# Fitting a minibinder to the endoribonuclease YbeY

How can a small protein cover a surface where oily side chains lie among charged groups, histidines and stretches of backbone? Hiding hydrocarbon from water is favorable, but any polar group buried along the way needs a new partner. That is the problem posed by this site on endoribonuclease YbeY from Candidatus Kaiserbacteria bacterium.

The target's sequence: MKGLTIRNLTRQAVLGSLFVKASKKILPSWEVSLVFIGEVRAKRLNKELRGKTYTPNVLSYALNEKHGEIFICPKSAEKQASEFGLSLRDFMLLLFIHGLLHLKGYRHGTTMERYERKVLTQIVGT

The starting minibinder, 64 residues long: MKYSREEVEEMIRIAKDMGMDLLVRALEEYLREGSKSESAKAVEAIRDAFLRGKYKEKEFKIYE

Folding the sequences together gives this model.
């Protein structure tokens, strides 16, 4: 798929093909950069860019209407995956879908939550 | 062009340190091409937020 670049700055194994499918489904015309980062960098980004002091699972931003970047912290995600009833793999994919929907213009709420779960199911099956 | 070379270079250093690779590439393009770069609008919108204290959520927003 054109438009998704993946960089993994952690030791966590990731299956890139799932992220490509999600990017193609939600933002087929965008250039998206996905970067997996450690907890220290995730916490720093959250503090410097949002003024928050906790370690986030996912952060995203758009440069314009066709370029965006999404950060996922696997260590932070691992701590919460079971709370969502998901494996780490599927939870990281859900987080990526979440970031993509923000770039597409969605806001937090039940509509966004239902749609991200629907897309997750479509990509990984049941 | 609204920003000195030194300001853009400082933004590049900060973006690199934070691992914002898409932003680094946009800033480097801006350094080469100035206001003609495809990224000029985005670079110009984030300067105040990135260099302290004047983040404009309508023009540039970080999402969790």
């Amino acid at each position: 798929m054109k438009g998704l670049t993946i960089r993994n700055l952690t030791r966590q194994a990731v299956l890139g093909s799932l992220f490509v499918k999600a990017s193609k489904k939600i933002l087929p015309s965008w250039e998206v950069s996905l970067v997996f980062i450690g907890e220290v960098r995730a916490k720093r980004l959250n503090k410097e860019l949002r003024g928050k002091t906790y370690t986030p699972n996912v952060l995203s931003y758009a440069l314009n209407e066709k370029h965006g970047e999404i950060f996922i912290c696997p260590k932070s995600a691992e701590k919460q995956a079971s709370e969502f009833g998901l494996s780490l793999r599927d939870f990281m994919l859900l987080l990526f879908i979440h970031g993509l929907l923000h770039l597409k213009g969605y806001r937090h709420g039940t509509t966004m939550e239902r749609y991200e779960r629907k897309v997750l199911t479509q990509i990984v099956g049941t | 062009m609204k920003y000195s070379r030194e300001e853009v270079e400082e933004m590049i250093r900060i973006a690199k340190d934070m691992g914002m690779d898409l932003l680094v590439r946009a800033l480097e393009e801006y350094l080469r091409e100035g206001s003609k770069s495809e990224s000029a609008k985005a670079v110009e919108a984030i300067r105040d937020a990135f260099l302290r204290g004047k983040y404009k959520e309508k023009e540039f927003k970080i999402y969790e």

The structures are computed, and every verdict on binding is a prediction drawn from a modeled interface rather than a measurement. Each variant is made from the best design so far, called the incumbent, and compared with it. All replacements are in the binder.

## The tail and the loop after the first helix

What happens with R52K and Y63I together? Binder R52, in the third helix, has no lasting target contact, while Y63, in the C-terminal tail, rests on target H102 and shares a backbone-to-backbone hydrogen bond with target S60. Predicted affinity is about the same, so the starting design stays. K52 remains unengaged and I63 keeps both partners, although binder E64 loses a backbone bond to target H108. The tyrosine ring appears dispensable here.

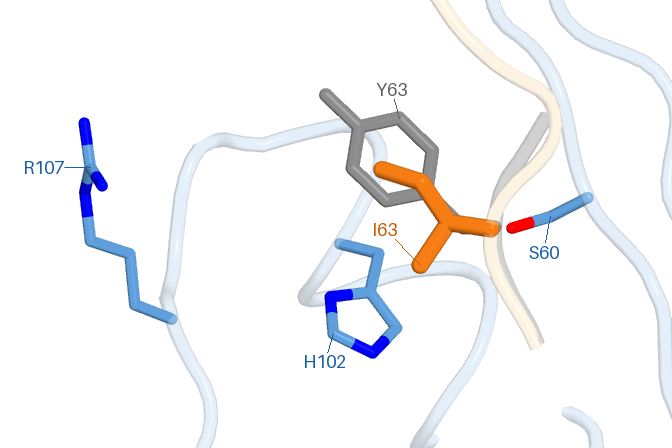
Y63I beside target S60, H102 and R107, with the old side chain gray, the new one orange and target residues blue. Dashes in these pictures mark polar contacts in a single prediction; the text counts only contacts that most of the models share.

How does M20I fare alongside Y63E? Binder M20, in the loop after the first helix, nestles among target L45, L49, Y61 and F71, and Y63 meets target S60 and H102. The pair is expected to reduce affinity sharply and is dropped. No reliable bound arrangement emerges. Either isoleucine's branched shape or the new charge could be responsible.

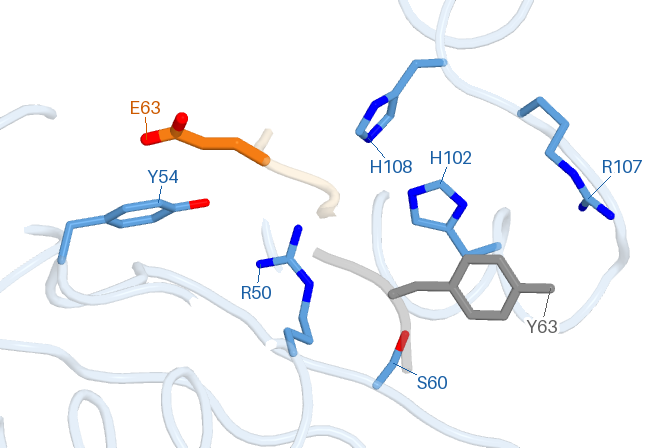
Y63E, overlaid on the incumbent's pose, near target R50, S60, H102 and R107.

What about A42M with Y63T? Binder A42, in the third helix, touches target L63, while Y63 lies along target S60 and H102. This variant is expected to reduce affinity, leaving the incumbent in place. Its position on the target is uncertain, and the effects of a longer helix side chain and a smaller tail side chain cannot be separated.

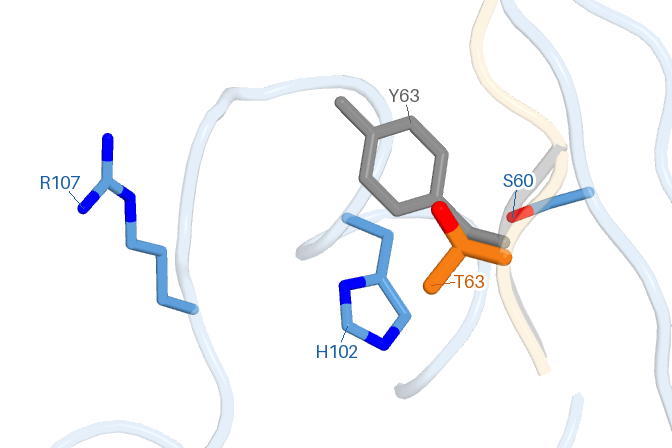
Y63T with target S60, H102 and R107.

What does M20E do alone, replacing the methionine that contacts target L45, L49, Y61 and F71? A large loss of affinity is expected, and the variant is discarded. The model cannot place it with confidence. Glutamate would probably have to shed its water among mostly nonpolar neighbors, with nothing to offset its charge.

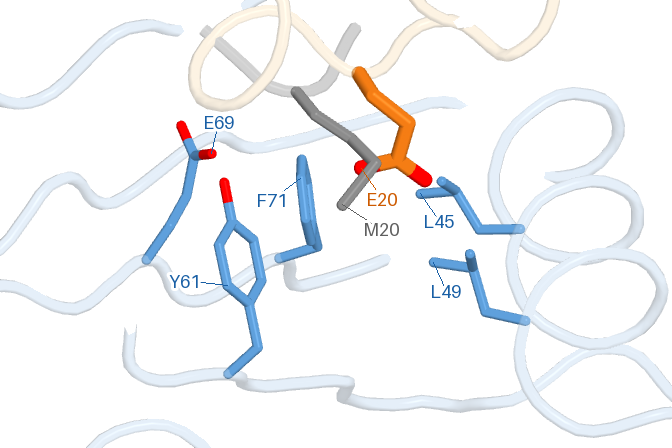
M20E, overlaid on the incumbent's pose, among target L45, L49, Y61, E69 and F71.

Does trimming a carbon from the tail with I62V matter? Binder I62 leans against target L49, R50 and Y61. Expected affinity hardly moves, and isoleucine stays. Valine still reaches target L49 and R50 and trades Y61 for L59, which suggests that one nonpolar contact makes up for another.

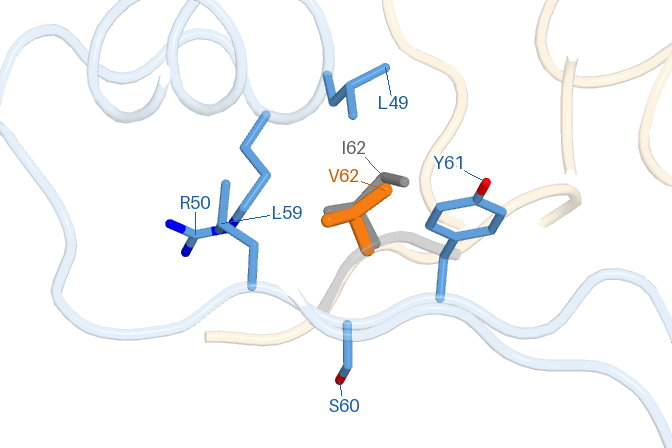
I62V near target L49, R50, L59 and Y61.

What follows when Y63F removes the hydroxyl from the residue beside target S60 and H102? Affinity is expected to hold steady, so the incumbent remains. Phenylalanine preserves the backbone bond and the contact with the histidine, neither of which seems to need the hydroxyl.

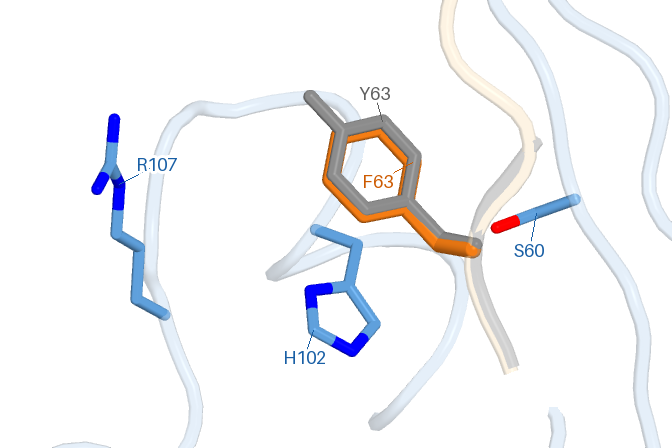
Y63F beside target S60, H102 and R107.

## The helical face and the tip of the tail

How do D21L and F50P act together? Binder D21, in the second helix, forms a salt bridge with target R7 and a backbone hydrogen bond to target E69, whose like charge lies close by. Binder F50, in the third helix, touches target L49. The combination is expected to reduce affinity and is set aside. Its placement is unreliable. Losing the salt bridge could matter, as could proline's tendency to disrupt a helix.

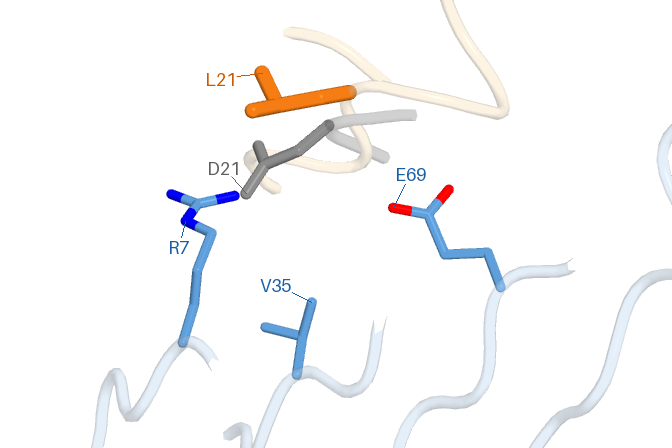
D21L with target R7, V35 and E69.

What comes of M20H plus E64W? Binder M20 occupies the target's nonpolar cluster. The terminal E64 makes a salt bridge with target R50, touches Y54 and P56, and hydrogen-bonds to Y54 and, through its backbone, to target H98, H102 and H108. Predicted affinity falls steeply, and neither replacement is kept. No dependable complex is found. A more polar residue enters the cluster just as a salt bridge disappears, so either may contribute.

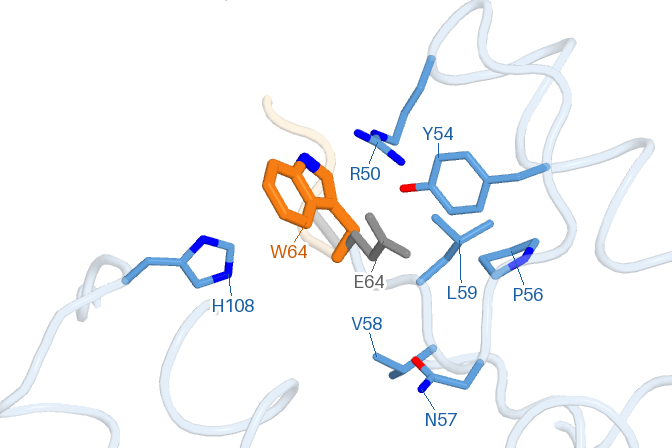
E64W, overlaid on the incumbent's pose, near target R50, Y54, P56 and H108.

How does the tail respond to I62Y, where isoleucine meets target L49, R50 and Y61? This replacement is expected to reduce affinity greatly and is not retained. There is no trustworthy pose to inspect, but with the tail lying as it does, the site may poorly accommodate a long ring tipped with a hydroxyl.

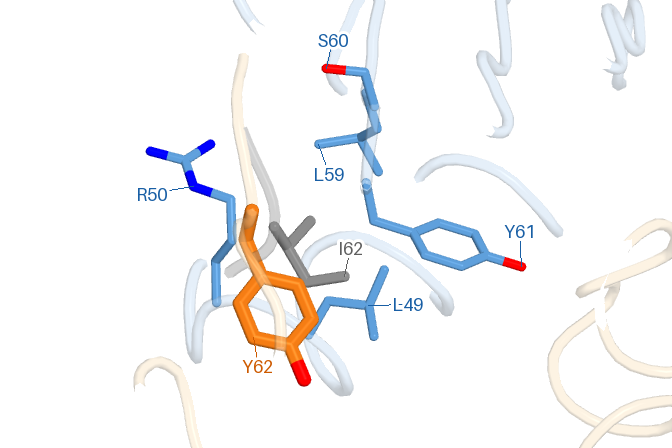
I62Y among target L49, R50, L59 and Y61.

And Y63H, which offers target S60 and H102 a smaller, more polar ring than tyrosine? Little change in affinity is expected, and the incumbent stands. Histidine makes the same contacts, probably because the backbone bond asks for no particular side chain.

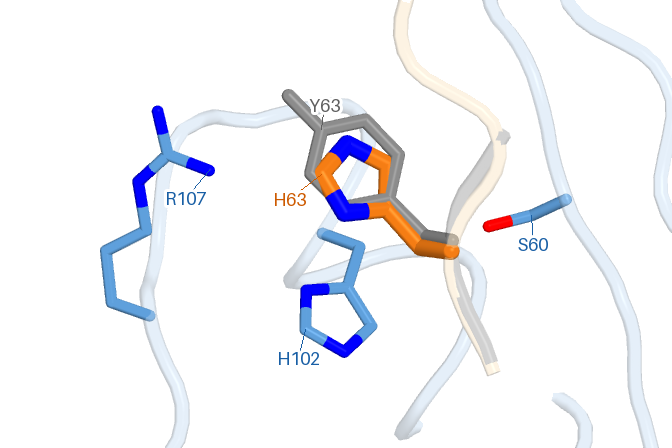
Y63H next to target S60, H102 and R107.

What if A42E puts a charge where alanine touches target L63? The prediction is essentially unchanged affinity, so alanine remains. Glutamate also contacts L63, perhaps using its hydrocarbon stem while its carboxylate stays in water.

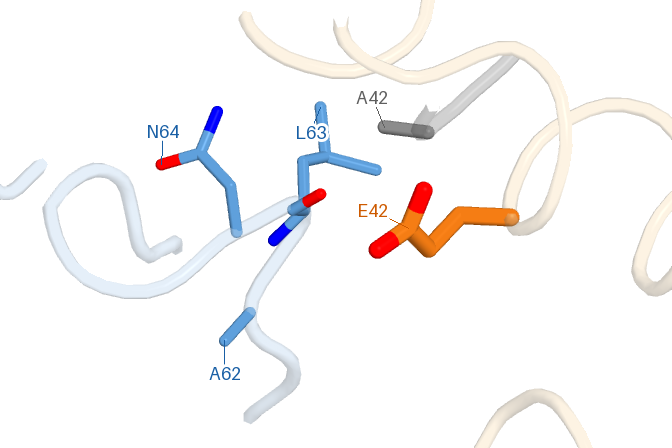
A42E near target A62, L63 and N64.

What does shortening a side chain in the second helix with L22A do? Binder L22 lies against target L63, H67, G68 and E69, and its backbone hydrogen-bonds to E69. The replacement is expected to enhance affinity, and this variant becomes the incumbent. Alanine retains only the bond and contact with E69, but binder D21 now touches target V35 and binder S39 hydrogen-bonds to target N64. Less bulk may let the surrounding surfaces settle closer.

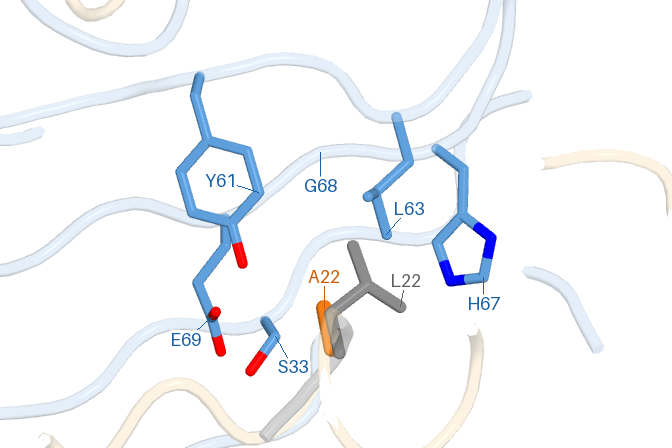
L22A with target L63, H67, G68 and E69.

## The tail along the target's strand

Does E59V make a difference, given that binder E59 in the tail has no consistent target partner? Affinity is expected to drop, and the L22A incumbent stays. Valine finds no regular partner either, while binder D21 loses target V35 and binder I62 loses target L59. Direct contacts at position 59 do not explain the result.

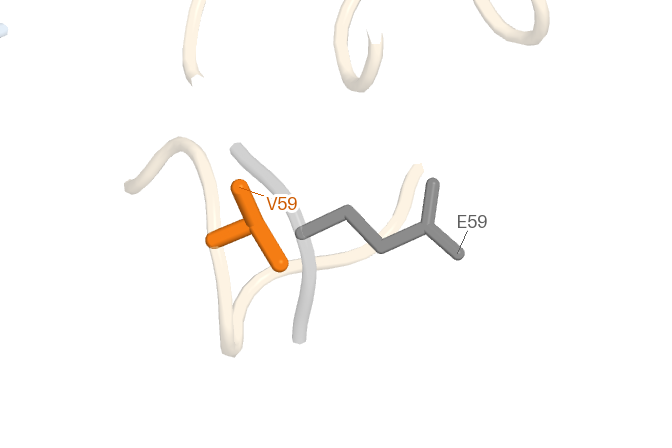
E59V, with no target residue close enough to be drawn.

What results from pairing F60I with Y63E? Binder F60 rests on target Y61. In this incumbent, Y63 touches and hydrogen-bonds to target R107 as well as meeting S60 and H102. A large reduction in affinity is expected, and the pair is rejected. The binder has no convincing placement. Both variants carrying Y63E fare badly, which casts suspicion on the charge, but neither tests it alone.

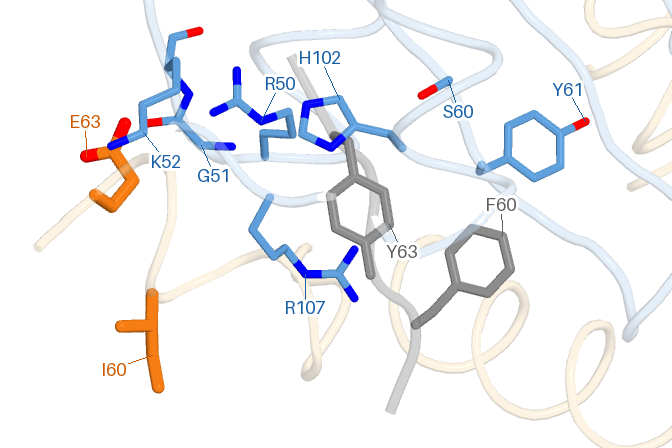
F60I and Y63E, overlaid on the incumbent's pose, near target R50, S60, Y61, H102 and R107.

What happens when K61G removes a side chain altogether? Binder K61 only grazes target S60 and Y61. The replacement is expected to enhance affinity greatly, and it joins L22A in the incumbent. The binder shifts, and the backbone of G61 hydrogen-bonds to target H102 and to the backbone of target S60. Glycine's small size and conformational freedom probably let the tail lie against the strand in a new way.

The shift reaches the helices too. Binder L23 gains contact with target L63, and binder A40 with target A62 and L63. Meanwhile, binder D21 leaves target V35, and backbone bonds from binder D17 to target R41 and binder L23 to target Y61 disappear.

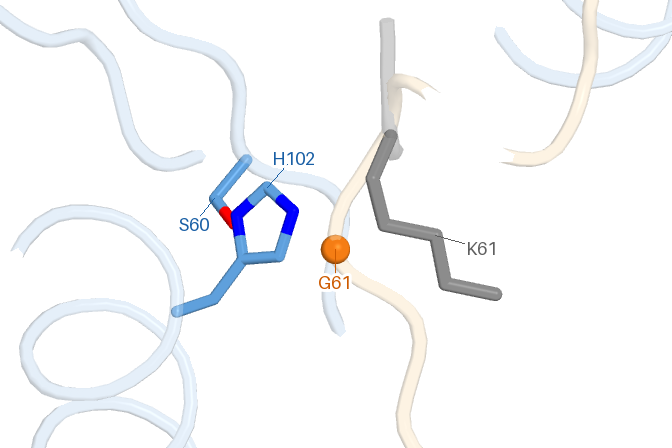
K61G beside target S60 and H102, with the old binder overlaid on the new pose.

How does I62F fare in this arrangement? Binder I62 now touches target R50 and L59, with a backbone hydrogen bond to target H98. Predicted affinity is much the same, so isoleucine is retained. Phenylalanine keeps R50 and H98 but not L59, and binder G61 adds a backbone bond to target S60. The contrast with I62Y could reflect the missing hydroxyl, the shifted tail or both.

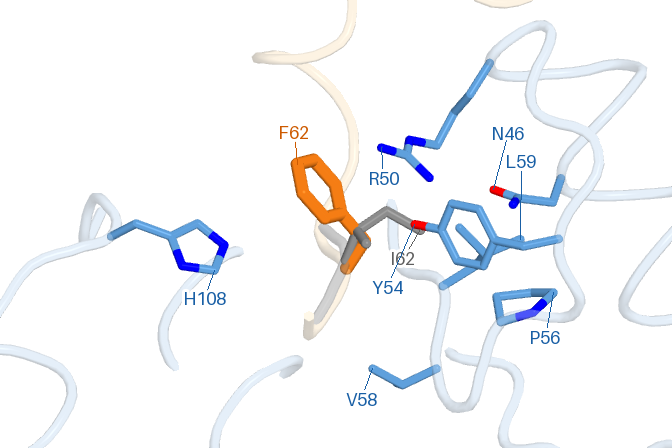
I62F near target R50, Y54, P56 and L59.

What do A40E and E59Y do together? Binder A40, in the third helix, contacts target A62 and L63, while E59 now brushes target S60, Y61 and H102. Enhanced affinity is expected, and both replacements enter the incumbent. Y59 lies against target Y61 and hydrogen-bonds to the backbone of target A62, whereas E40 has no stable partner. Binder E38 gains target N64, and binder S39 and A42 engage target L63, as binder V43 leaves L63 and binder E57 leaves target R50. The tyrosine's contacts offer a plausible explanation, but neither replacement is tested alone.

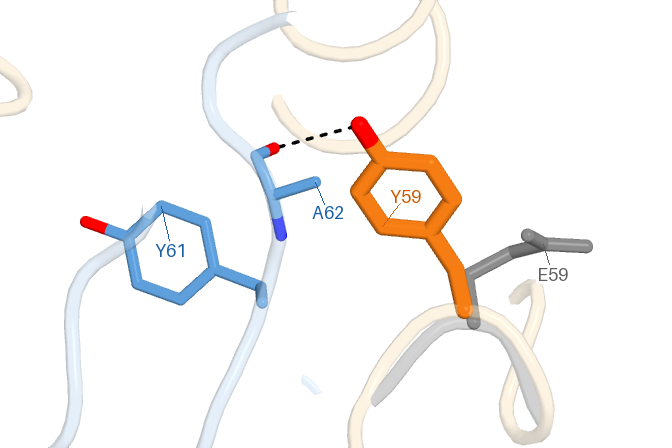
E59Y with target Y61 and A62.

What is the effect of G61R with I62L? Binder G61 bonds through its backbone to target S60 and H102, while I62 touches target R50 and bonds to H98. The pair is expected to reduce affinity substantially, and the incumbent stays. R61 keeps the S60 bond but merely touches H102, and L62 adds target Y54, P56 and L59 to its contacts. Binder E64 exchanges its bond to target Y54 for a salt bridge with R50, binder K58 loses its bond to H102, and binder Y63 leaves target F91. The added contacts apparently cannot compensate for a disturbed tail, though each replacement's share is unknown.

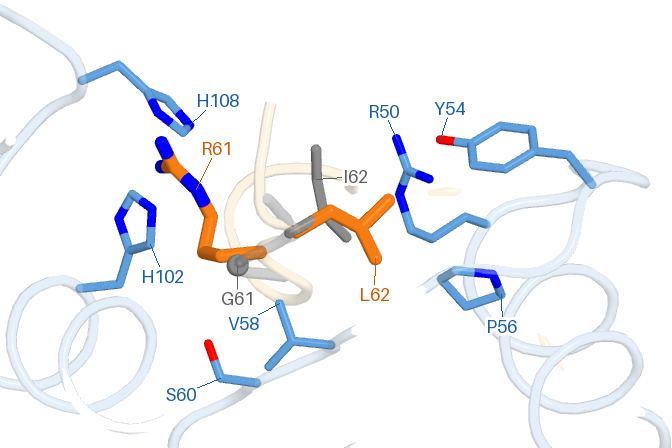
G61R and I62L near target R50, Y54, P56, S60 and H102.

## The whole interface

The best design carries L22A, A40E, E59Y and K61G, which together are expected to enhance affinity greatly over the start.

Its sequence: MKYSREEVEEMIRIAKDMGMDALVRALEEYLREGSKSESEKAVEAIRDAFLRGKYKEKYFGIYE

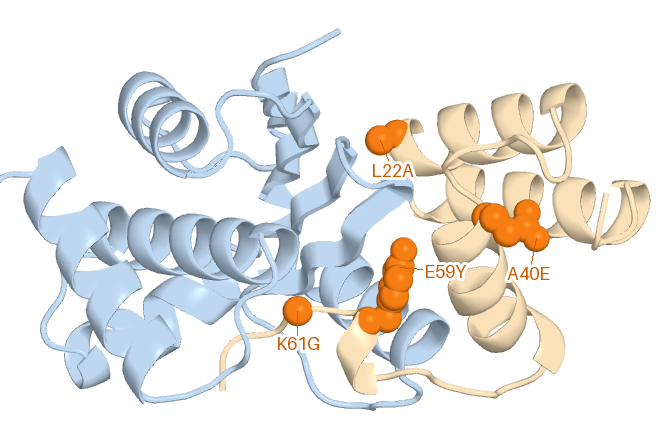
The final complex, with the target pale blue, the binder pale orange and side chains that differ from the start as orange spheres.

The predictions favor a nonpolar center bordered by polar partners. In the confidently modeled final interface, binder M20 sits among target L45, L49, Y61 and F71, with binder I46, F50 and F60 adding cover. Binder D17, D21 and E57 form salt bridges with target R44, R7 and K52, respectively.

They also favor small residues where the backbone meets the target: alanine at binder position 22 beside target E69, and especially glycine at 61 beside target S60 and H102. Tyrosine at 59 is favored in company with glutamate at 40. Position 62 accepts isoleucine, valine or phenylalanine in the poses where each is tried. Position 63 initially tolerates several uncharged side chains, but Y63 ends up against target F84, F91, L95 and H98, where that tolerance is untested.

The predictions argue against glutamate at 20, valine at 59 and, at least in the starting pose, tyrosine at 62. Glutamate at 63, proline at 50, arginine at 61 and loss of the D21 salt bridge also deserve caution, though the evidence against them comes only from paired replacements.